# Shaping a minibinder against a DUF3299 protein

A phenylalanine sits on a loop of the target, a few residues ahead of an aromatic pair flanked by cysteines. The target is a DUF3299 domain-containing protein from Flavobacteriales, and the binder is a 66-residue miniprotein.

Target: MRKILFSLLVICFAQGAFAQKQLVWQLLGMTTYQTDPGDSGELNYSPQFPAVLETQFEGEEVVISGYLIPIDLEAGKYALSKNPFTSCFFCGNAGPETVMELHFSENPGRFATDEYLMIKGTLQLNRNGSGLFFVLRNAEIHG

Starting binder: SYKLLQEKEVKTKKGIYLAEVVEDEDGKYYLRFKRKKTGKIVFFTPVKSPEQGLNENFLQIFKLLQ

In silico complex, binder last:
């Protein structure tokens, strides 16, 4: 009786999907900052990022979950927020370390505020006050 | 149609926008931004109350991202 009980190879596609790093808001929230006086309501922040963020995450492909906030539908500008639109940063209860810019490679076609999504992208840290502290470039919804 | 409840000019490096709190026929509130020059709506989201609509932190973020 020769039953080949090979099973199976289980597919060991244990890929190293190890190029994607999980980014969490708790780590981003360790960012501190100083403010400079701004005349026109401009954000004049001097952020200090935690060393782990600079050495292990900056420039890397990361995944992070949060609430999608459409900022300018005509320009296709979006943000990702740690908290829902009505309950934290936009209501004055949290600082700039709780949101990030999303630069999608293609418009995601999502118009609802507060959709909770996992986003993949390349982490960029902004030190010059030209935008938010954190940016995901080439962003896409990771599902 | 919408009833305008509050409006504030928001000056940005890309021009002037109008941040508006409006109410629909069912009594629901919304925050919208439109370009002052063209009237084109660029942001439109529900809010829980008129006072939630014109939050200074959001105005600062909106300016920053333009």
């Amino acid at each position: 009786m020769r039953k080949i009980l090979f099973s199976l190879l289980v597919i060991c596609f244990a890929q190293g999907a190890f190029a994607q790093k999980q980014l969490v808001w708790q780590l981003l929230g360790m960012t501190t900052y100083q403010t400079d006086p701004g005349d026109s309501g401009e954000l004049n922040y001097s952020p200090q990022f935690p060393a782990v963020l600079e050495t292990q995450f900056e420039g890397e492909e990361v995944v992070i979950s949060g609430y999608l906030i459409p900022i300018d539908l005509e320009a296709g500008k979006y943000a990702l927020s740690k908290n829902p639109f009505t309950s934290c940063f936009f209501c004055g209860n949290a600082g700039p370390e709780t949101v990030m810019e999303l630069h999608f490679s293609e418009n995601p076609g999502r118009f609802a505020t507060d959709e909770y999504l996992m986003i993949k992208g390349t982490l960029q840290l902004n030190r010059n006050g030209s935008g938010l502290f954190f940016v995901l470039r080439n962003a896409e919804i990771h599902g | 149609s919408y009833k305008l409840l509050q409006e504030k000019e928001v000056k940005t490096k890309k021009g002037i926008y109008l941040a508006e709190v409006v109410e629909d026929e069912d009594g629901k509130y919304y925050l919208r931004f439109k370009r002052k020059k063209t009237g084109k709506i660029v942001f439109f989201t529900p809010v829980k109350s008129p006072e939630q609509g014109l939050n200074e932190n959001f105005l600062q973020i909106f300016k920053l991202l333009q």

Nothing here is measured at the bench: every structure is predicted, and every effect is judged from a computed interface.

That phenylalanine is the target's F85, and the pair is F89 and F90. All mutations are in the binder, and each mutant is built on and compared with the running best. Initially that is the starting design, which the prediction cannot place reliably on the target.

## The binder's helix and the loop before it

F58I/K63I, which puts two isoleucines in the helix, scores about level with the start. Neither version settles into a trustworthy pose, and the mutations are dropped.

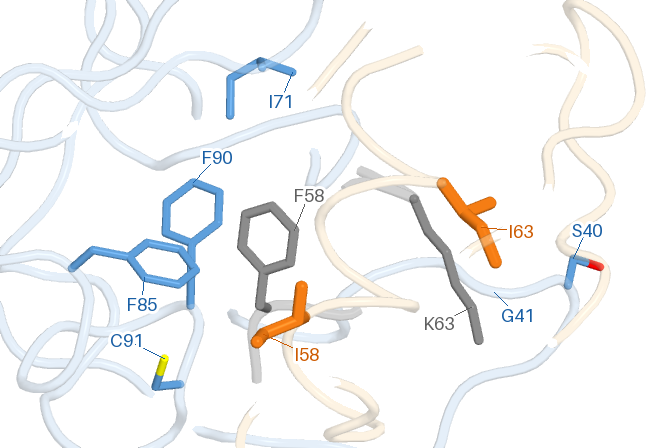
F58I/K63I near target I71, F85 and F90, with old side chains gray, new ones orange and target residues blue. Only one of the repeated predictions is pictured each time, with dashes for its possible hydrogen bonds; the discussion ignores those that don't recur across predictions.

Q52V/K63L is predicted to impair binding. It trades a polar loop residue and a charged helix residue for hydrophobic ones, but without a dependable pose there are no contacts to explain the loss.

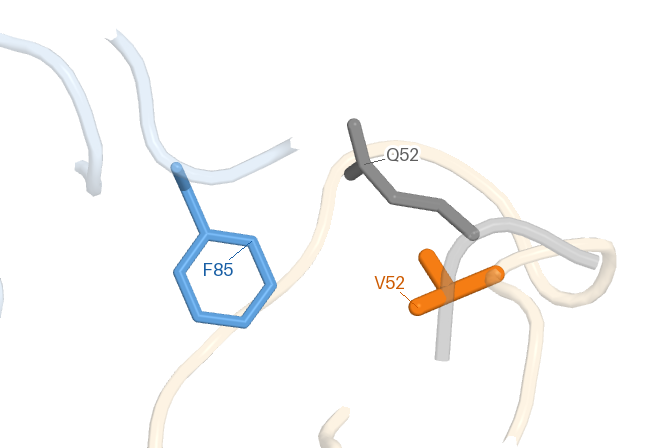
Q52V near target F85, with the old binder laid onto the new pose.

With F62L/L64Y, computed binding goes down. An aromatic ring leaves one helix position and appears at another, and the placement remains too uncertain to blame either.

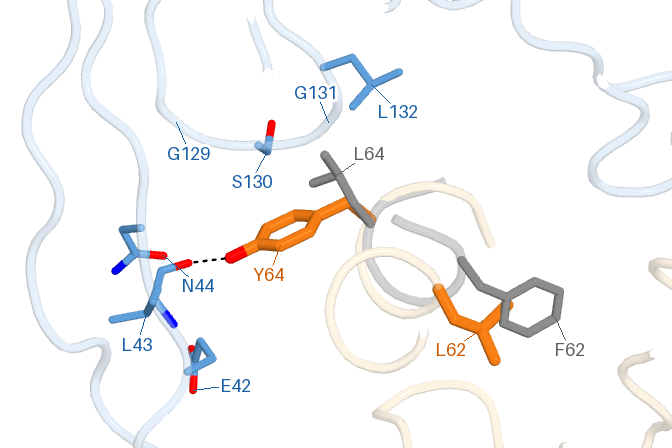
F62L/L64Y with target E42, L43, S130, G131 and L132.

V42M/N57H leaves predicted binding about where it is. A longer side chain in the fourth strand and an imidazole in the helix yield no defined complex.

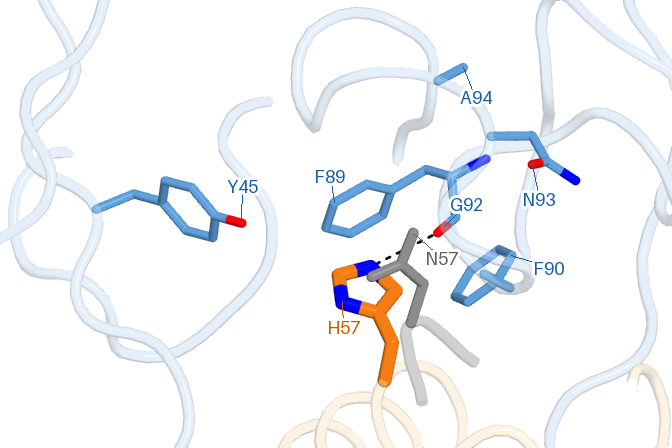
N57H with target Y45, F89, F90 and G92.

N55L is expected to be a weaker binder. Leucine resembles this loop asparagine in size but lacks its hydrogen-bonding amide; again, no reliable contacts account for the result.

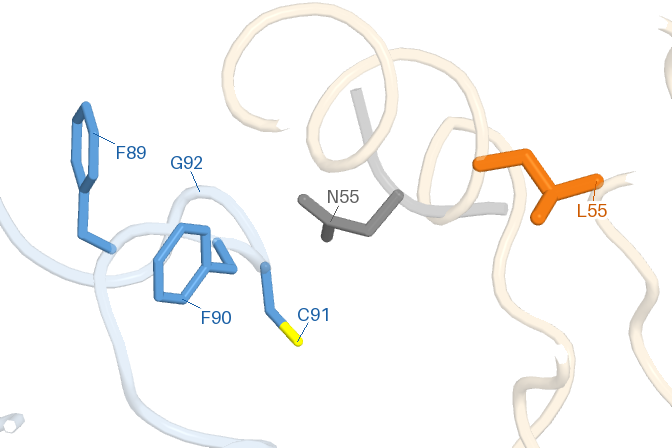
N55L with target F89, F90, C91 and G92.

N55K, at the same position, scores much like the start. Lysine keeps a polar tip, which may be why it fares better than leucine, though the pose is still unresolved.

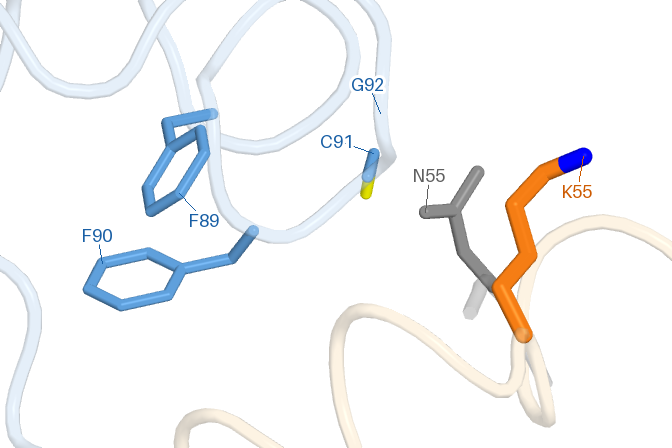
N55K with target F89, F90, C91 and G92.

F62G makes little difference to computed binding. Glycine removes the whole side chain and tends to loosen a helix, but an indifferent result in an unplaced binder says little about the ring's value.

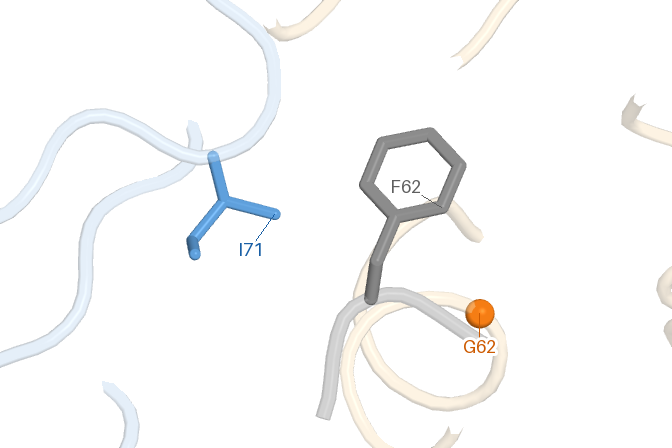
F62G near target I71.

K48E/N57W also scores about even. Reversing a loop charge and adding a bulky indole to the helix gives no convincing pose, so the start remains the running best.

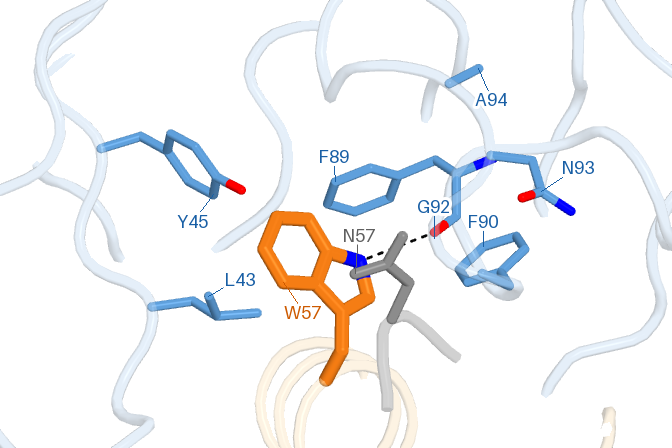
N57W with target Y45, F89, F90 and G92.

## The fourth strand and the two ends of the helix

F43M/L64Q is predicted to boost binding greatly, and it becomes the running best. There is now a credible complex. In the fourth strand, M43 packs against target I71 and F85, while Q64, late in the helix, rests on target S130 and hydrogen-bonds to the backbone of G131. A flexible methionine may fit where a rigid ring does not, and an amide suits exposed backbone better than leucine does. The two arrive together, so neither can take the credit.

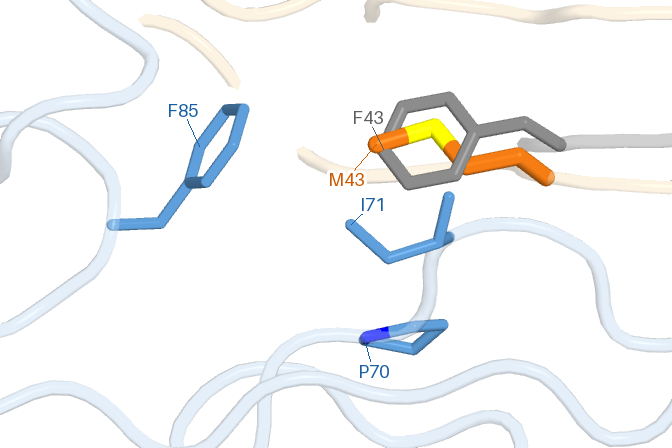
F43M with target P70, I71 and F85.

K40N/N57F scores far below the running best. Binder K40 forms a salt bridge with target E74, which asparagine reduces to a hydrogen bond. Binder N57 hydrogen-bonds to the backbone of target F89; phenylalanine lies against F89, F90 and G92 but cannot make that bond.

Elsewhere, binder Y17 and R35 gain polar contacts with target D72, and binder N55 swaps its packing on target F90 and C91 for a hydrogen bond to the C91 backbone. Binder M43 also loses target I71. The new contacts apparently fail to compensate, though either mutation could be responsible.

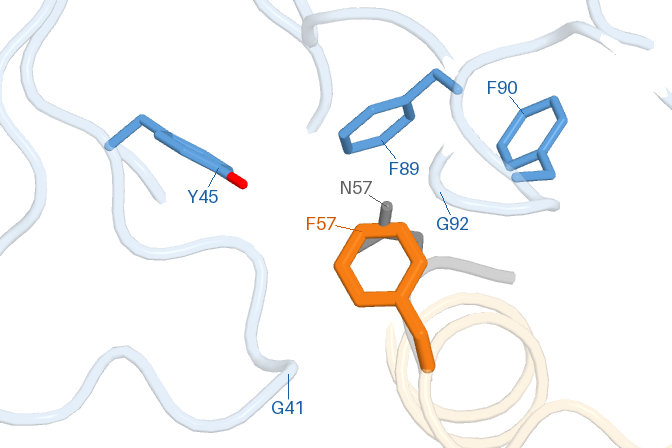
N57F with target Y45, F89, F90 and G92.

With E20Q/L65V, computed binding goes up, and both mutations are carried forward. Position 20, in the second strand, has no consistent contact with the target before or after. At the helix end, L65 leans on target E101, whereas the shorter V65 meets I71 and K77. Binder I61 shifts from target G131 to I71 and E101, and binder Q64 loses its hydrogen bond to G131.

The helix seems to settle more closely on the hydrophobic side chain of target I71. That makes L65V the tempting explanation, but removing the charge at position 20 may also contribute.

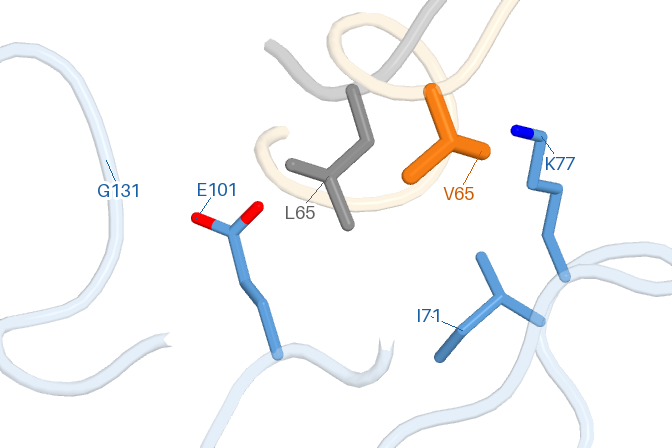
L65V with target I71, K77, E101 and G131.

## Around the target's aromatic loop

L31R is predicted to diminish binding severely. L31, in the binder's third strand, packs against target F85, and with arginine there the complex loses its defined pose. A long, charged side chain is probably a poor substitute for leucine against this nonpolar ring, and it could also disturb the binder's own packing.

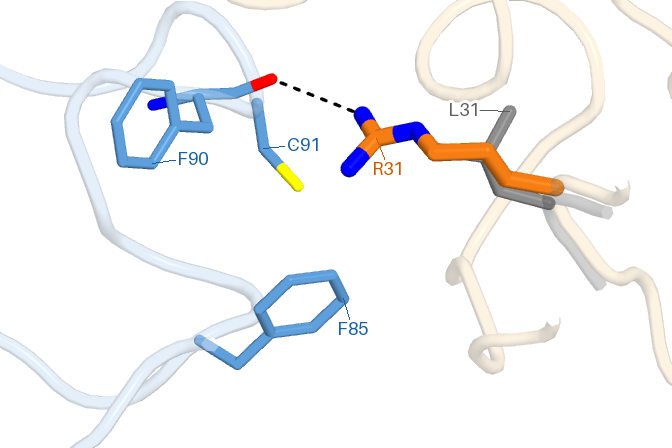
L31R with target F85, F90 and C91.

M43F/N57Q is expected to be a much weaker binder, and its placement becomes unreliable too. In the running best, M43 only grazes target P70, I71, L73 and F85, and N57 both packs on target F89 and bonds to its backbone. The mutant restores the starting ring at 43 and lengthens the amide side chain at 57 by one carbon. Either could upset the fit.

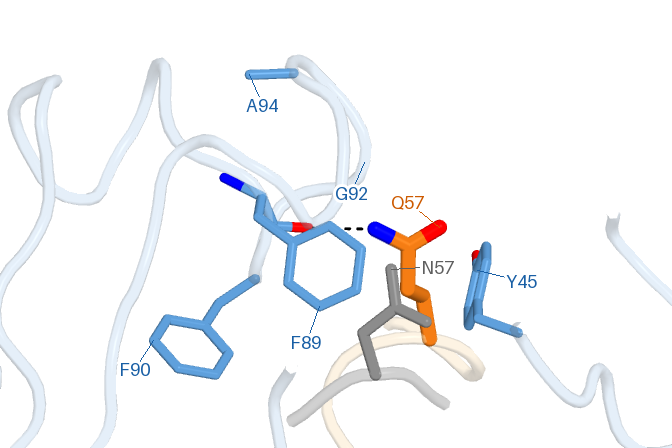
N57Q with target Y45, F89, F90 and G92.

## The helix and the target's exposed backbone

Q64E has no clear effect on predicted binding and is not kept. Q64 brushes target S130 and G131, while glutamate makes a hydrogen bond to the G131 backbone. Its gain may be offset by the cost of partly shielding a charge from water; in any case, both polar residues are tolerated.

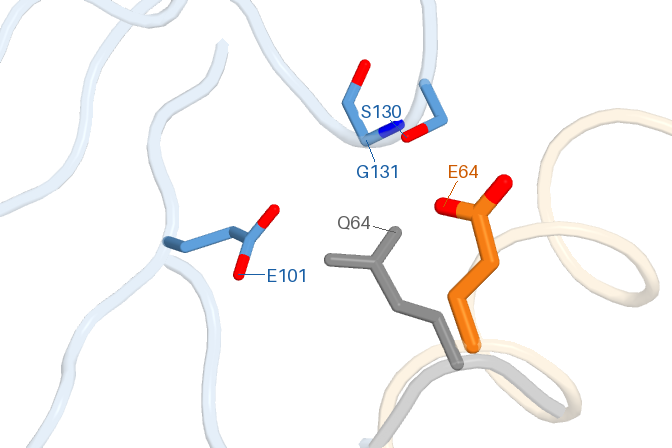
Q64E with target E101, S130 and G131.

Computed binding falls sharply with N57Q/Q64E. The pose is no longer dependable, taking with it the bond from binder N57 to target F89. Since Q64E alone is roughly neutral, N57Q is the likely cause. Glutamine offers the same amide, but presumably at the wrong reach for that backbone. This could also account for M43F/N57Q, leaving the cost of its phenylalanine unknown.

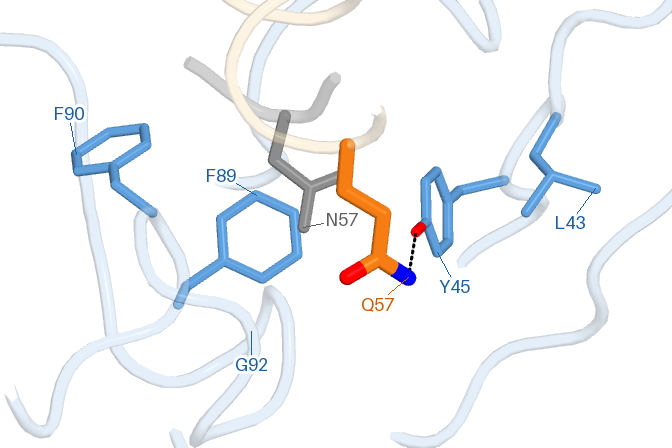
N57Q with target L43, Y45, F89, F90 and G92.

## The strand contact and the middle of the helix

M43V scores above the running best and replaces it. Methionine lightly touches target P70, I71, L73 and F85; valine just reaches I71 and L73, and the neighbouring binder V42 stops packing on target E74. Added contact therefore does not explain the gain. Valine is compact and favors strand conformations, so it may steady this strand while leaving the target room, which would also fit the earlier gain when phenylalanine gives way to methionine.

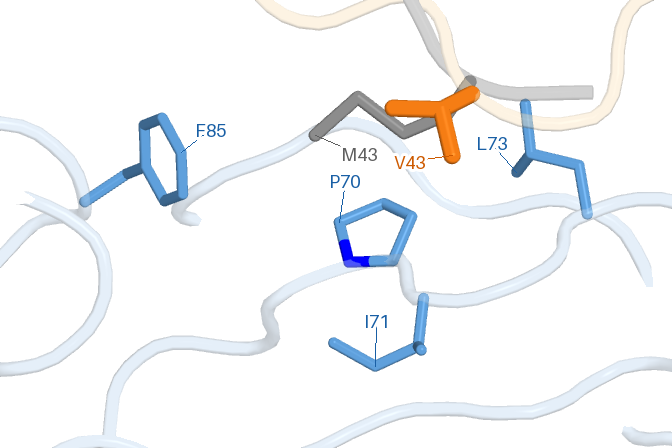
M43V with target P70, I71, L73 and F85.

P46L/Q60N is predicted to impair binding heavily. In the fourth strand, P46 skims target F85 and T86, and leucine keeps only a light touch on F85. The larger visible change is in the helix: Q60 lies along target G41, E42 and L43 and hydrogen-bonds to the backbone of the latter two, whereas N60 holds no lasting contact. Binder I61 also leaves target I71, although binder Q64 regains its bond to G131. Asparagine is probably too short, but losing the rigidity of proline may matter as well.

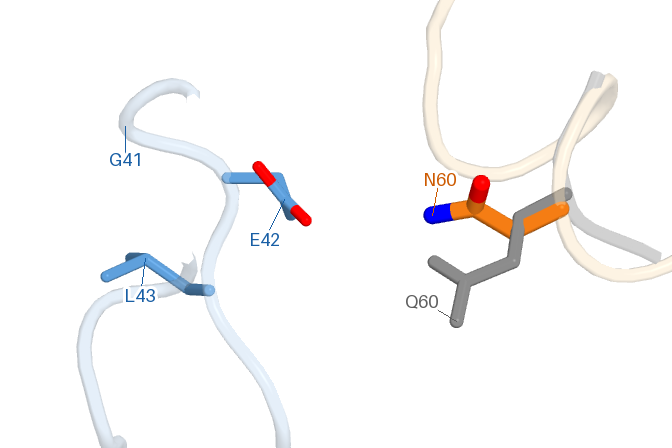
Q60N with target G41, E42 and L43.

## The whole interface

The best design overall is the M43V mutant, which differs from the start by E20Q/F43V/L64Q/L65V. It scores far above the start and has a confidently predicted interface.

Final binder: SYKLLQEKEVKTKKGIYLAQVVEDEDGKYYLRFKRKKTGKIVVFTPVKSPEQGLNENFLQIFKQVQ

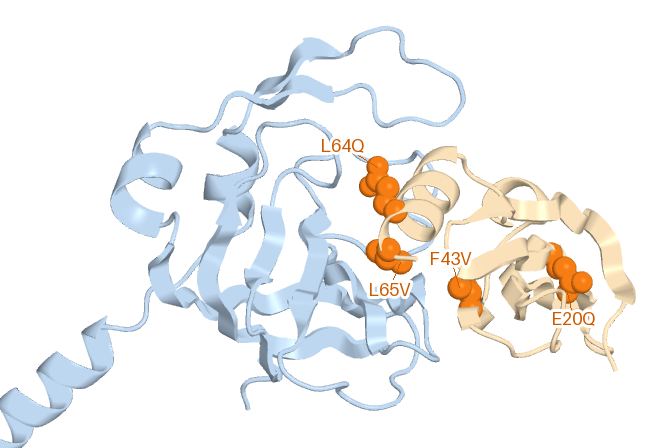
The final complex, with the target pale blue, the binder pale orange and side chains that differ from the start as orange spheres.

The predictions favor a binder that covers target I71, F85 and F90 with nonpolar side chains. Binder F58 touches all three, L31 and V47 meet F85, and I61, F62 and V65 gather on I71. Compact valines are preferred at 43 and 65, although only the one at 43 is tested alone.

Around this patch, the favored contacts are polar and appear sensitive to length: asparagine at 57 for the backbone of target F89, and glutamine at 60 for the backbone of E42 and L43. Binder V42 pairs backbone to backbone with target L73, and binder T45, Q52 and Q66 hydrogen-bond to target T113, T86 and D72, respectively. Basic residues sit beside target E74, with binder R35 making the salt bridge and K40 packing alongside. Position 64 accepts glutamine or glutamate.

The predictions argue most directly against arginine at 31, next to target F85. With less certainty, because these changes come in pairs, they also disfavor bulk at 43, losing K40 or P46, and altering the reach of the amides at 57 and 60.